Shaping a nanobody against a DUF503 protein

The target, a DUF503 domain-containing protein from Chloroflexota: MIVSVCKLFLILPSRSLKDKRRIVRSLTEKAASRFRISVSEVDSNDVPAAAVIGMSSVSSESRHANSIIDRAIEFIQAERPDIEMMDVERETLTGF

The starting nanobody: QVQLVESGGGLVQPGGSLRLSCAASGFTLSRNHMSWVRQAPGEGFEWVSSISRNGNTHDGDSAKGRFTTSRDDAKNTLYLQMSNLQPEDTGVYYCATLVRDEGGEPSISWGQGTQVTVSS

Modelled complex:
């Protein structure tokens, strides 16, 4: 069993925690629905302009699991070109 | 200790140019994704432009065709060359990198910012 995981470190065009929650919910809902993967805010904080989104994909093949995560990242960037992706941490988990 | 110091802002007329600098200390700038963001009074942050660890630049809609991000690795300094400035470009400009503490909490590291004012 292969699990592809990532963390996306984002700067958001938000002025308040309420704005941040709305933006993050929209992104996570759309990505999870489009790619049928687990997507959630992780490493939560009280900074309106900063969010961390975690994603994971499961497959029998690492190429397929990683490809889904790649496409999800591209989708987020295309959906919200006004969001800055500061960093992407990735890992492929094997041996399950 | 991570420190970022922005400079080079000022008052310009519409159509004018400015070059912003961001001097970094406490980390190697070229090993980090670096961003220029700005904030007008009463607004949220707006991403302007960024440079990846491998030197590729990415521009927000507001910067496309007008602004160029670069860095000088020997000086550990990030630059934003701005041209054809308009009143809508008025704001405080920050260079930023995202760092995490040992507990995994993300935080934006940026300086005091440099004021850019474009008015006729």
């Amino acid at each position: 069993m292969i699990v592809s995981v990532c963390k996306l470190f984002l700067i958001l065009p938000s002025r308040s925690l309420k704005d941040k929650r709305r933006i993050v919910r929209s992104l996570t809902e759309k990505a999870a629905s489009r790619f049928r993967i687990s997507v959630s805010e992780v490493d939560s904080n009280d900074v309106p302009a900063a969010a961390v989104i975690g994603m994971s994909s499961v497959s029998s093949e690492s190429r397929h699991a990683n490809s889904i995560i790649d496409r999800a990242i591209e989708f987020i960037q295309a959906e919200r070109p006004d969001i800055e992706m500061m960093d992407v941490e990735r890992e492929t988990l094997t041996g399950f | 200790q991570v420190q970022l110091v922005e400079s080079g802002g000022g008052l310009v007329q519409p159509g004018g140019s400015l070059r912003l600098s961001c001097a970094a200390s406490g980390f190697t700038l070229s090993r980090n994704h670096m961003s220029w963001v700005r904030q007008a009074p009463g607004e949220g942050f707006e991403w302007v432009s960024s440079i990846s660890r491998n030197g590729n630049t990415h521009d927000g809609d507001s910067a496309k065709g007008r602004f160029t991000t670069s860095r000088d690795d020997a000086k550990n300094t990030l630059y934003l060359q701005m041209s054809n400035l308009q009143p809508e470009d008025t704001g405080v400009y920050y260079c930023a990198t995202l760092v995490r503490d040992e507990g995994g909490e993300p935080s934006i590291s940026w300086g005091q910012g440099t004021q850019v004012t474009v008015s006729s």

The site was a patch of strands and adjoining loops, where the target's hydrophobic F9, I11, A50 and M86 lay near its acidic E84, D87 and E89. The binder's H33, S35, W47 and S50 gathered around target E84, while its CDR3 lay across target F9 and A50. Residues are numbered sequentially along each chain, without an antibody scheme. All structures and effects on binding were computed, and none was tested experimentally.

We began with S35D/H58R. S35 in CDR1 hydrogen-bonded to target E84, and H58 in CDR2 had no lasting contact. The pair was computed to be favorable and became the parent sequence. R58 formed a salt bridge with E84, while D35 packed on target I11 but brought its negative charge close to E84. The arginine plausibly outweighed that repulsion, though neither mutation was tried alone.

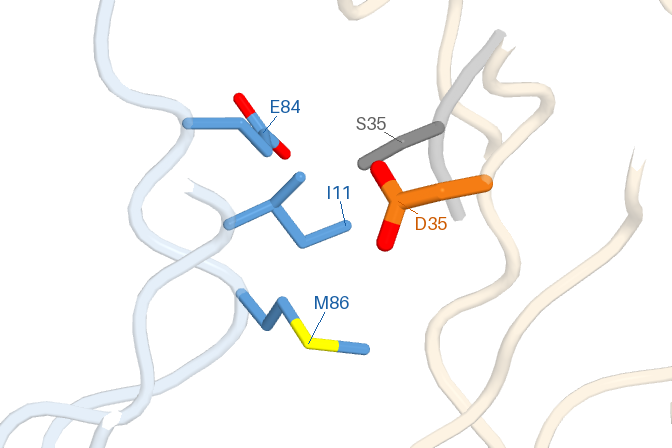
S35D near target I11, E84 and M86, with the old side chain gray, the new one orange and target residues blue. These views use one predicted model apiece and draw its polar contacts as dashes; the text goes by what most predictions agree on, which may be fewer bonds.

Next came H33K/D35S/R100Y. In CDR1, H33 touched target E84 and M86, and D35 touched I11 and E84; R100 in CDR3 formed salt bridges with target D87 and E89. This step was expected to hurt. K33 paired with E84 and S35 hydrogen-bonded to it, but Y100 only grazed the acids that arginine had held, a loss that may have outweighed those gains.

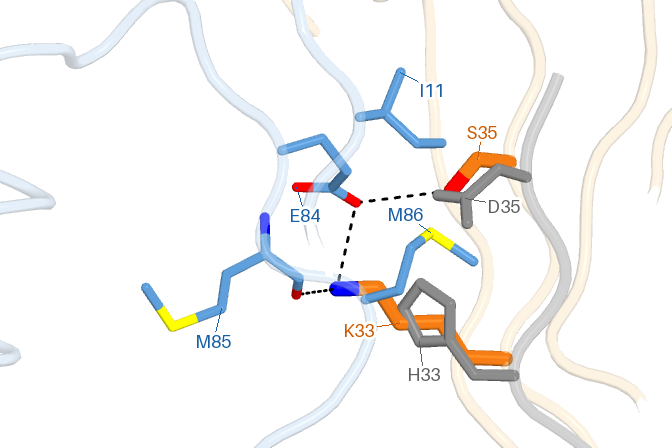
H33K and D35S with target I11, E84, M85 and M86.

H33K/P106G replaced the same histidine and a CDR3 proline resting on target F9. It was predicted to be neutral, and the parent stayed. K33 made a salt bridge with target E84, while G106 hardly reached F9, so a gain and a loss may have canceled.

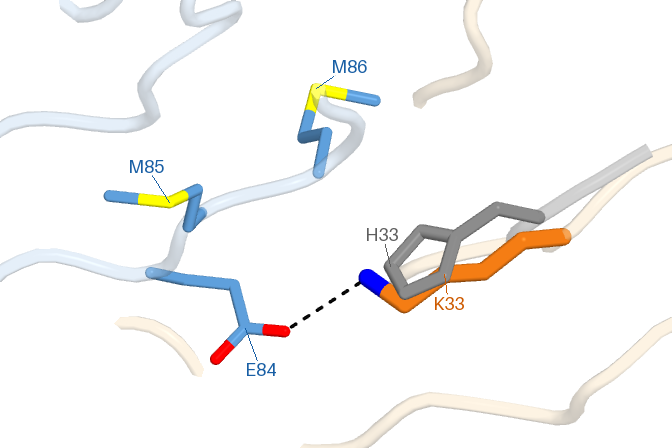
H33K with target E84, M85 and M86.

In L98F/P106G, that proline changed along with L98, a CDR3 residue packed on target F9 and D87. The result was computed to be strongly unfavorable. No reliable binding pose emerged, leaving no contacts to explain why.

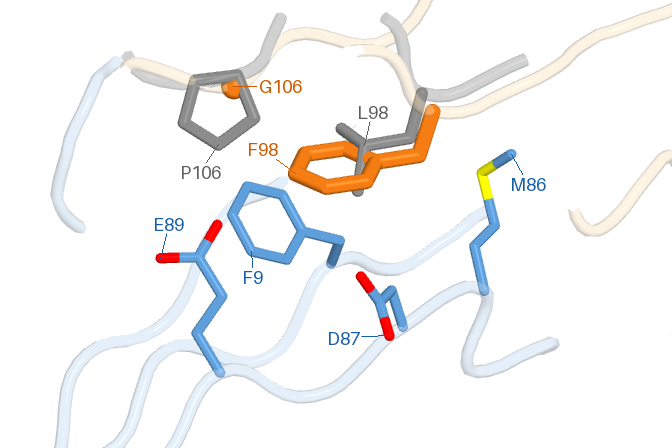
L98F and P106G with target F9, M86, D87 and E89.

H33K/L98F combined changes to the histidine by target E84 and the leucine on target F9. It was predicted to be deleterious. F98 packed only on F9, and K33 engaged target M86 without bridging to E84. Perhaps the nearby D35 kept these side chains from settling well.

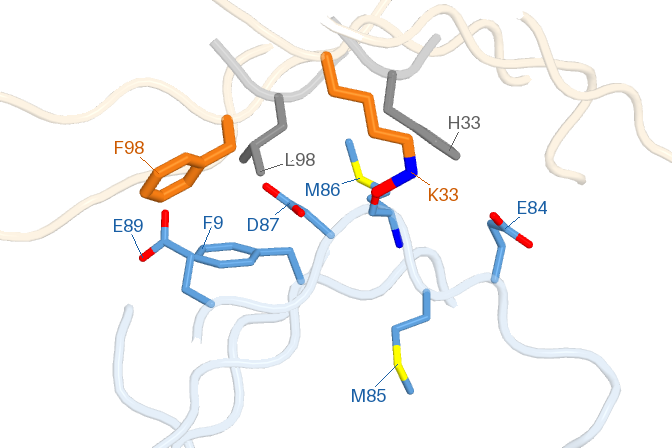
L98F and H33K with target F9, E84, M85, M86, D87 and E89.

D35K/P106R put positive charges in place of the aspartate beside target E84 and the proline on target F9. This was expected to hurt. K35 did pair with E84, and R106 with target D87 and E89, but H33 lost its hold on E84 and M86, and R100 its bridge to D87. The added charges seemed to compete with existing partners.

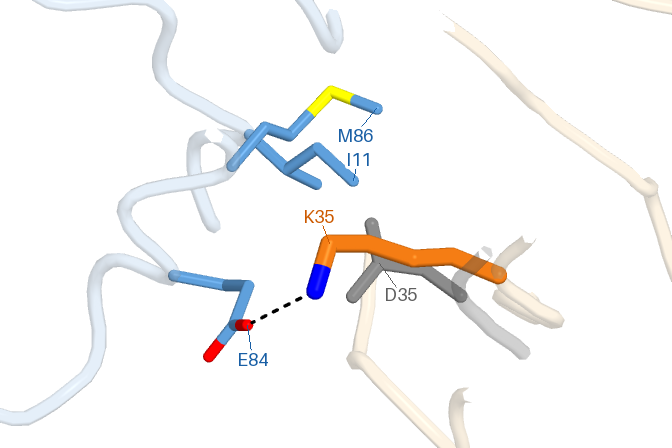
D35K with target I11, E84 and M86.

R58K/L98G altered the arginine paired with target E84 and the leucine on target F9 and D87. The prediction was severely deleterious, with no dependable pose. Glycine offers no side chain for packing, and lysine is shorter than arginine, so both contacts may have suffered.

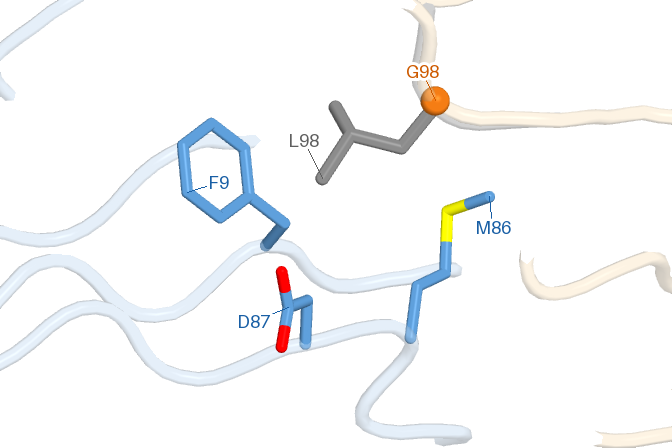
L98G, overlaid on the parent's pose, with target F9, M86 and D87.

H33L/L98T exchanged the histidine bonded to target E84 and, again, the leucine on target F9. It was expected to hurt badly, and the complex could not be modeled with confidence. Leucine's side chain cannot hydrogen-bond, and threonine offers little hydrophobic surface; either could have mattered.

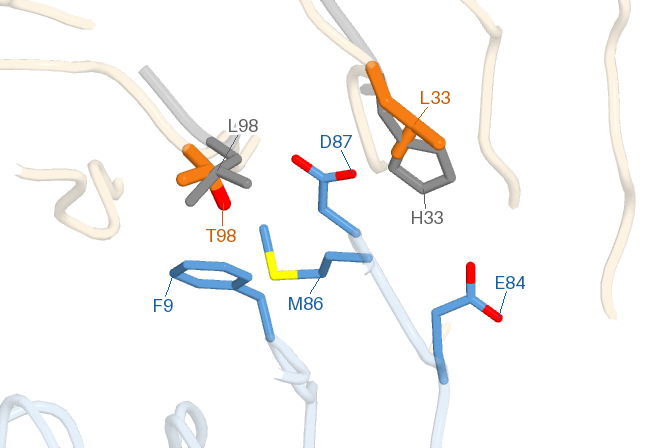
L98T and H33L with target F9, E84, M86 and D87.

With R58F/I108L, we changed the arginine at target E84 and a CDR3 isoleucine packed on target A50 and M86. This was computed to be highly unfavorable, without a trustworthy pose. Phenylalanine cannot form a salt bridge, which made it the likelier cause than the conservative leucine.

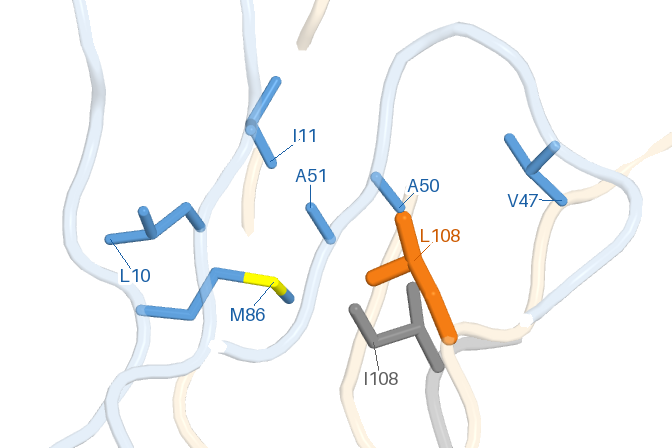
I108L, overlaid on the parent's pose, with target L10, I11, V47, A50, A51 and M86.

Then came H33K/D35S/L98F, at the histidine and aspartate beside target E84 and the leucine on target F9 and D87. It was predicted to be beneficial and became the parent sequence. F98 spread across target F9, L10, A50 and M86. K33 bridged to E84 and bonded to the target's M85 backbone, S35 packed on M86, and binder S50 regained a hydrogen bond to E84. Only D35S separated this design from the earlier H33K/L98F, so serine made the difference here, probably by removing a negative charge next to E84.

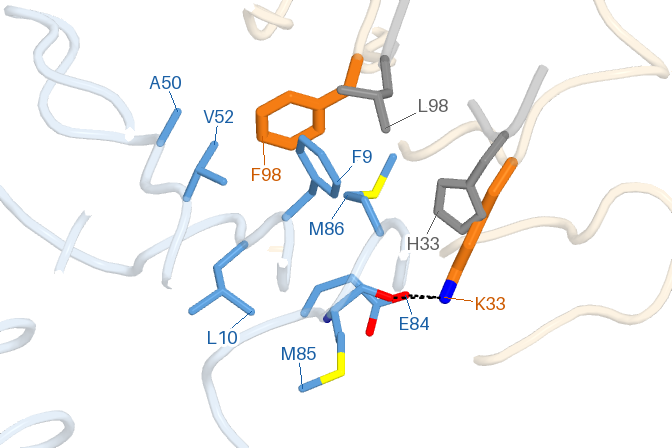
L98F and H33K with target F9, L10, A50, V52, E84, M85 and M86.

S35G/R58Y/F98M replaced the serine on target M86, the arginine paired with target E84 and the ring on the hydrophobic patch. The combination was computed to be very unfavorable. No convincing pose remained, and the cost could not be divided among the mutations.

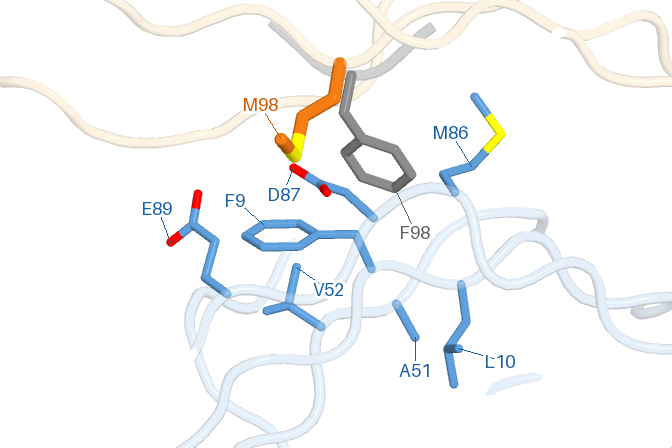
F98M with target F9, L10, A51, V52, M86, D87 and E89.

R100Y/E105K concerned CDR3, where R100 paired with target E89 and E105 sat near the like-charged target D43. The predicted effect was neutral, so the parent was kept. Y100 packed on target F9 and hydrogen-bonded to E89, while K105 touched D43 and bonded to the target's S44 backbone. These contacts and the relieved repulsion may have offset the lost salt bridge.

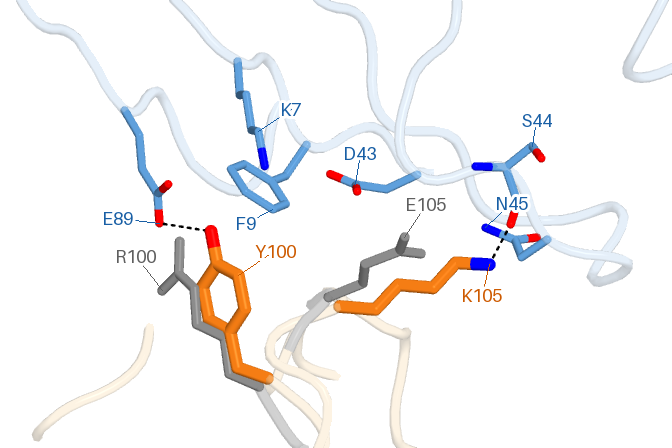
R100Y and E105K with target K7, F9, D43, S44, N45 and E89.

K33P/R58L replaced the lysine and arginine that both paired with target E84. It was expected to hurt greatly and gave no reliable pose. Neither new side chain could complement the acid, and proline may also have distorted CDR1.

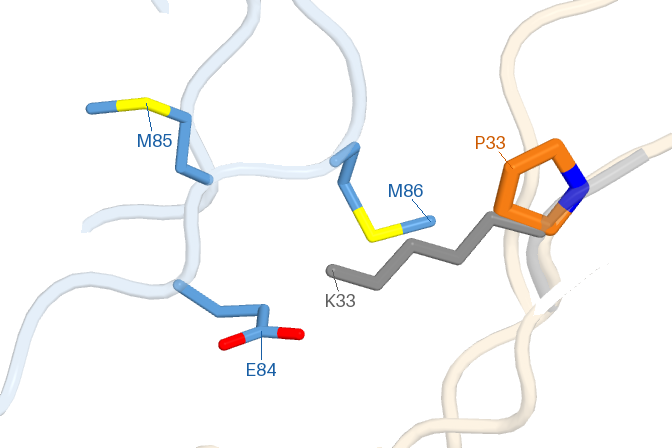
K33P, overlaid on the parent's pose, with target E84, M85 and M86.

K33N/S50P changed the lysine touching target E84, M85 and M86, and the CDR2 serine hydrogen-bonded to E84. The pair was predicted to be deleterious. N33 bonded to the M86 backbone, P50 merely packed on E84, and framework F45 lost a backbone bond to target S14. Giving up both polar contacts with E84 together may have cost too much.

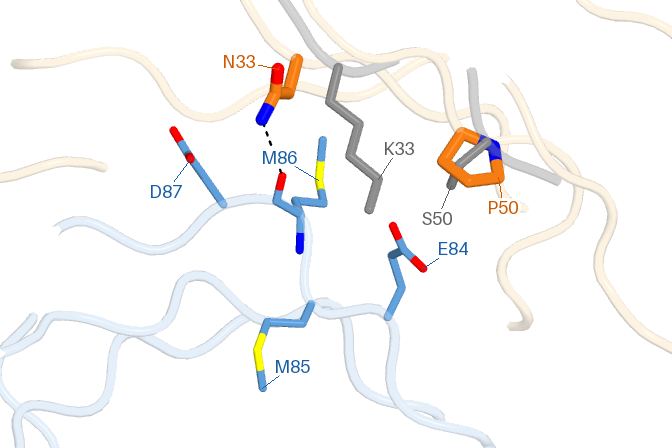
K33N and S50P with target E84, M85, M86 and D87.

R58K/F98M kept the charge of the arginine at target E84 and the hydrophobicity of the ring on target F9, L10, A50 and M86. It was computed to be unfavorable. K58 found no lasting partner, and M98 held F9 and M86 and touched target D87, but missed L10 and A50. Reach and shape apparently mattered too.

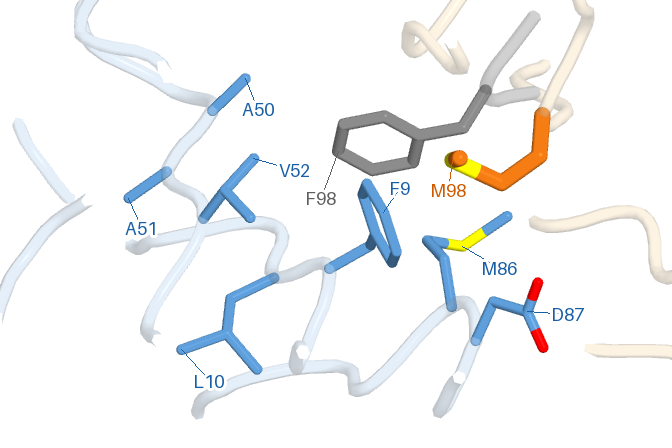
F98M with target F9, L10, A50, A51, V52, M86 and D87.

L29F/P106G paired a CDR1 leucine that had no steady target contact with the proline on target F9. This step was expected to help and gave the new parent sequence. F29 stayed off the target and G106 only brushed F9. Binder F98 and I108 left target A50 and touched D87 and M86, respectively, while W110 met target I11. The contacts did not clearly explain the gain.

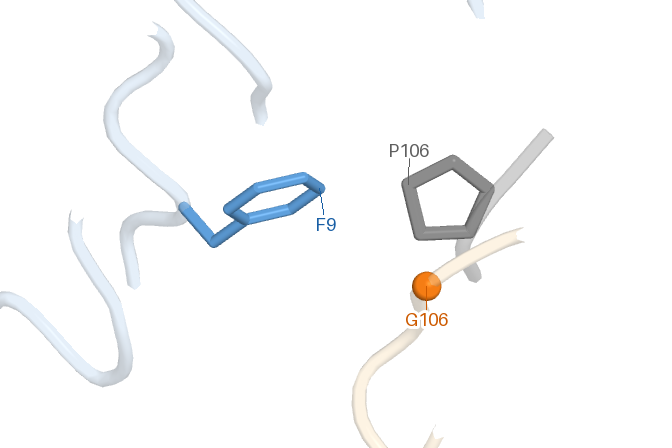
P106G with target F9.

K33N/I108L replaced the lysine at target E84, M85 and M86 and the isoleucine on M86. It was computed to be favorable and was carried forward. The pose shifted: N33 bonded to the M86 backbone, and L108 packed on target I11 and A50 while its backbone bonded to target N45. Binder R53 bridged to target D87, and F98 recovered L10 and A50. Each mutation had appeared in an unfavorable pair, so the benefit likely depended on the surrounding residues.

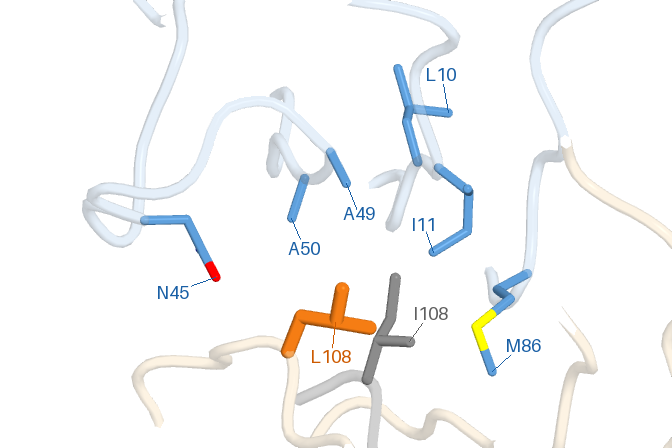
I108L with target L10, I11, N45, A49, A50 and M86.

N33K/R58H/F98L changed the asparagine on the target's M86 backbone, the arginine holding target E84 and M85, and the ring on the hydrophobic patch. It was predicted to be deleterious. K33 bridged to E84 again, but H58 scarcely touched it, L98 reached only target F9 and D87, and R53 lost its salt bridge. Lysine apparently could not make up for those losses.

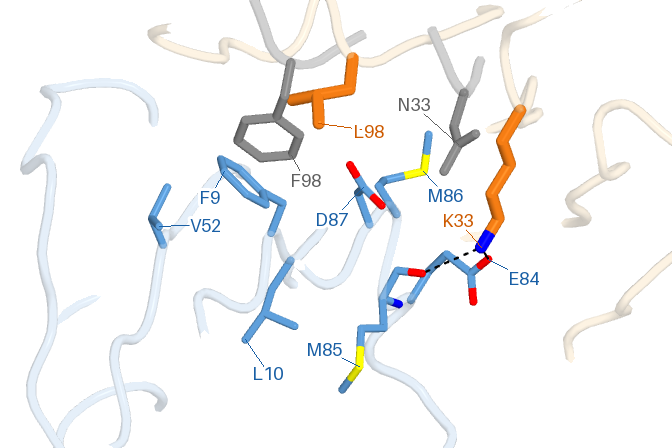
F98L and N33K with target F9, L10, V52, E84, M85, M86 and D87.

The best design overall thus carried L29F/H33N/H58R/L98F/P106G/I108L. Its interface was modeled with confidence, and it was predicted to be far more favorable than the start.

Its sequence: QVQLVESGGGLVQPGGSLRLSCAASGFTFSRNNMSWVRQAPGEGFEWVSSISRNGNTRDGDSAKGRFTTSRDDAKNTLYLQMSNLQPEDTGVYYCATFVRDEGGEGSLSWGQGTQVTVSS

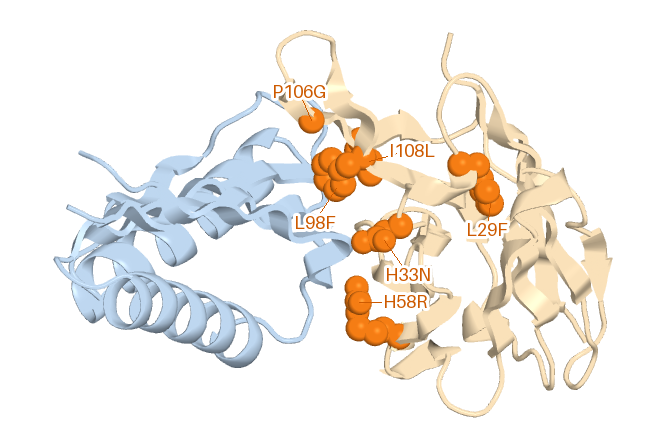
The final complex, with the target pale blue, the binder pale orange and side chains that differ from the start as orange spheres.

What did this target want? The predictions favored arginine at binder position 58, paired with target E84 and supported by S50 and W47. Every design that replaced R58 fared worse, although each carried other mutations. They also favored phenylalanine at 98, covering target F9, L10, A50, V52 and M86, but only with serine rather than aspartate at 35.

Around that core, the best model used a polar N33 on the target's M86 backbone, R53 and R100 against target D87 and E89, and hydrophobic L108 on target I11 and A50. Glycine at 106 accompanied backbone bonds to target D43 and N45. The predictions argued against leaving an acid beside E84, stripping E84 of its polar partners, shrinking position 98, or adding positive charges where the target's acids were already paired.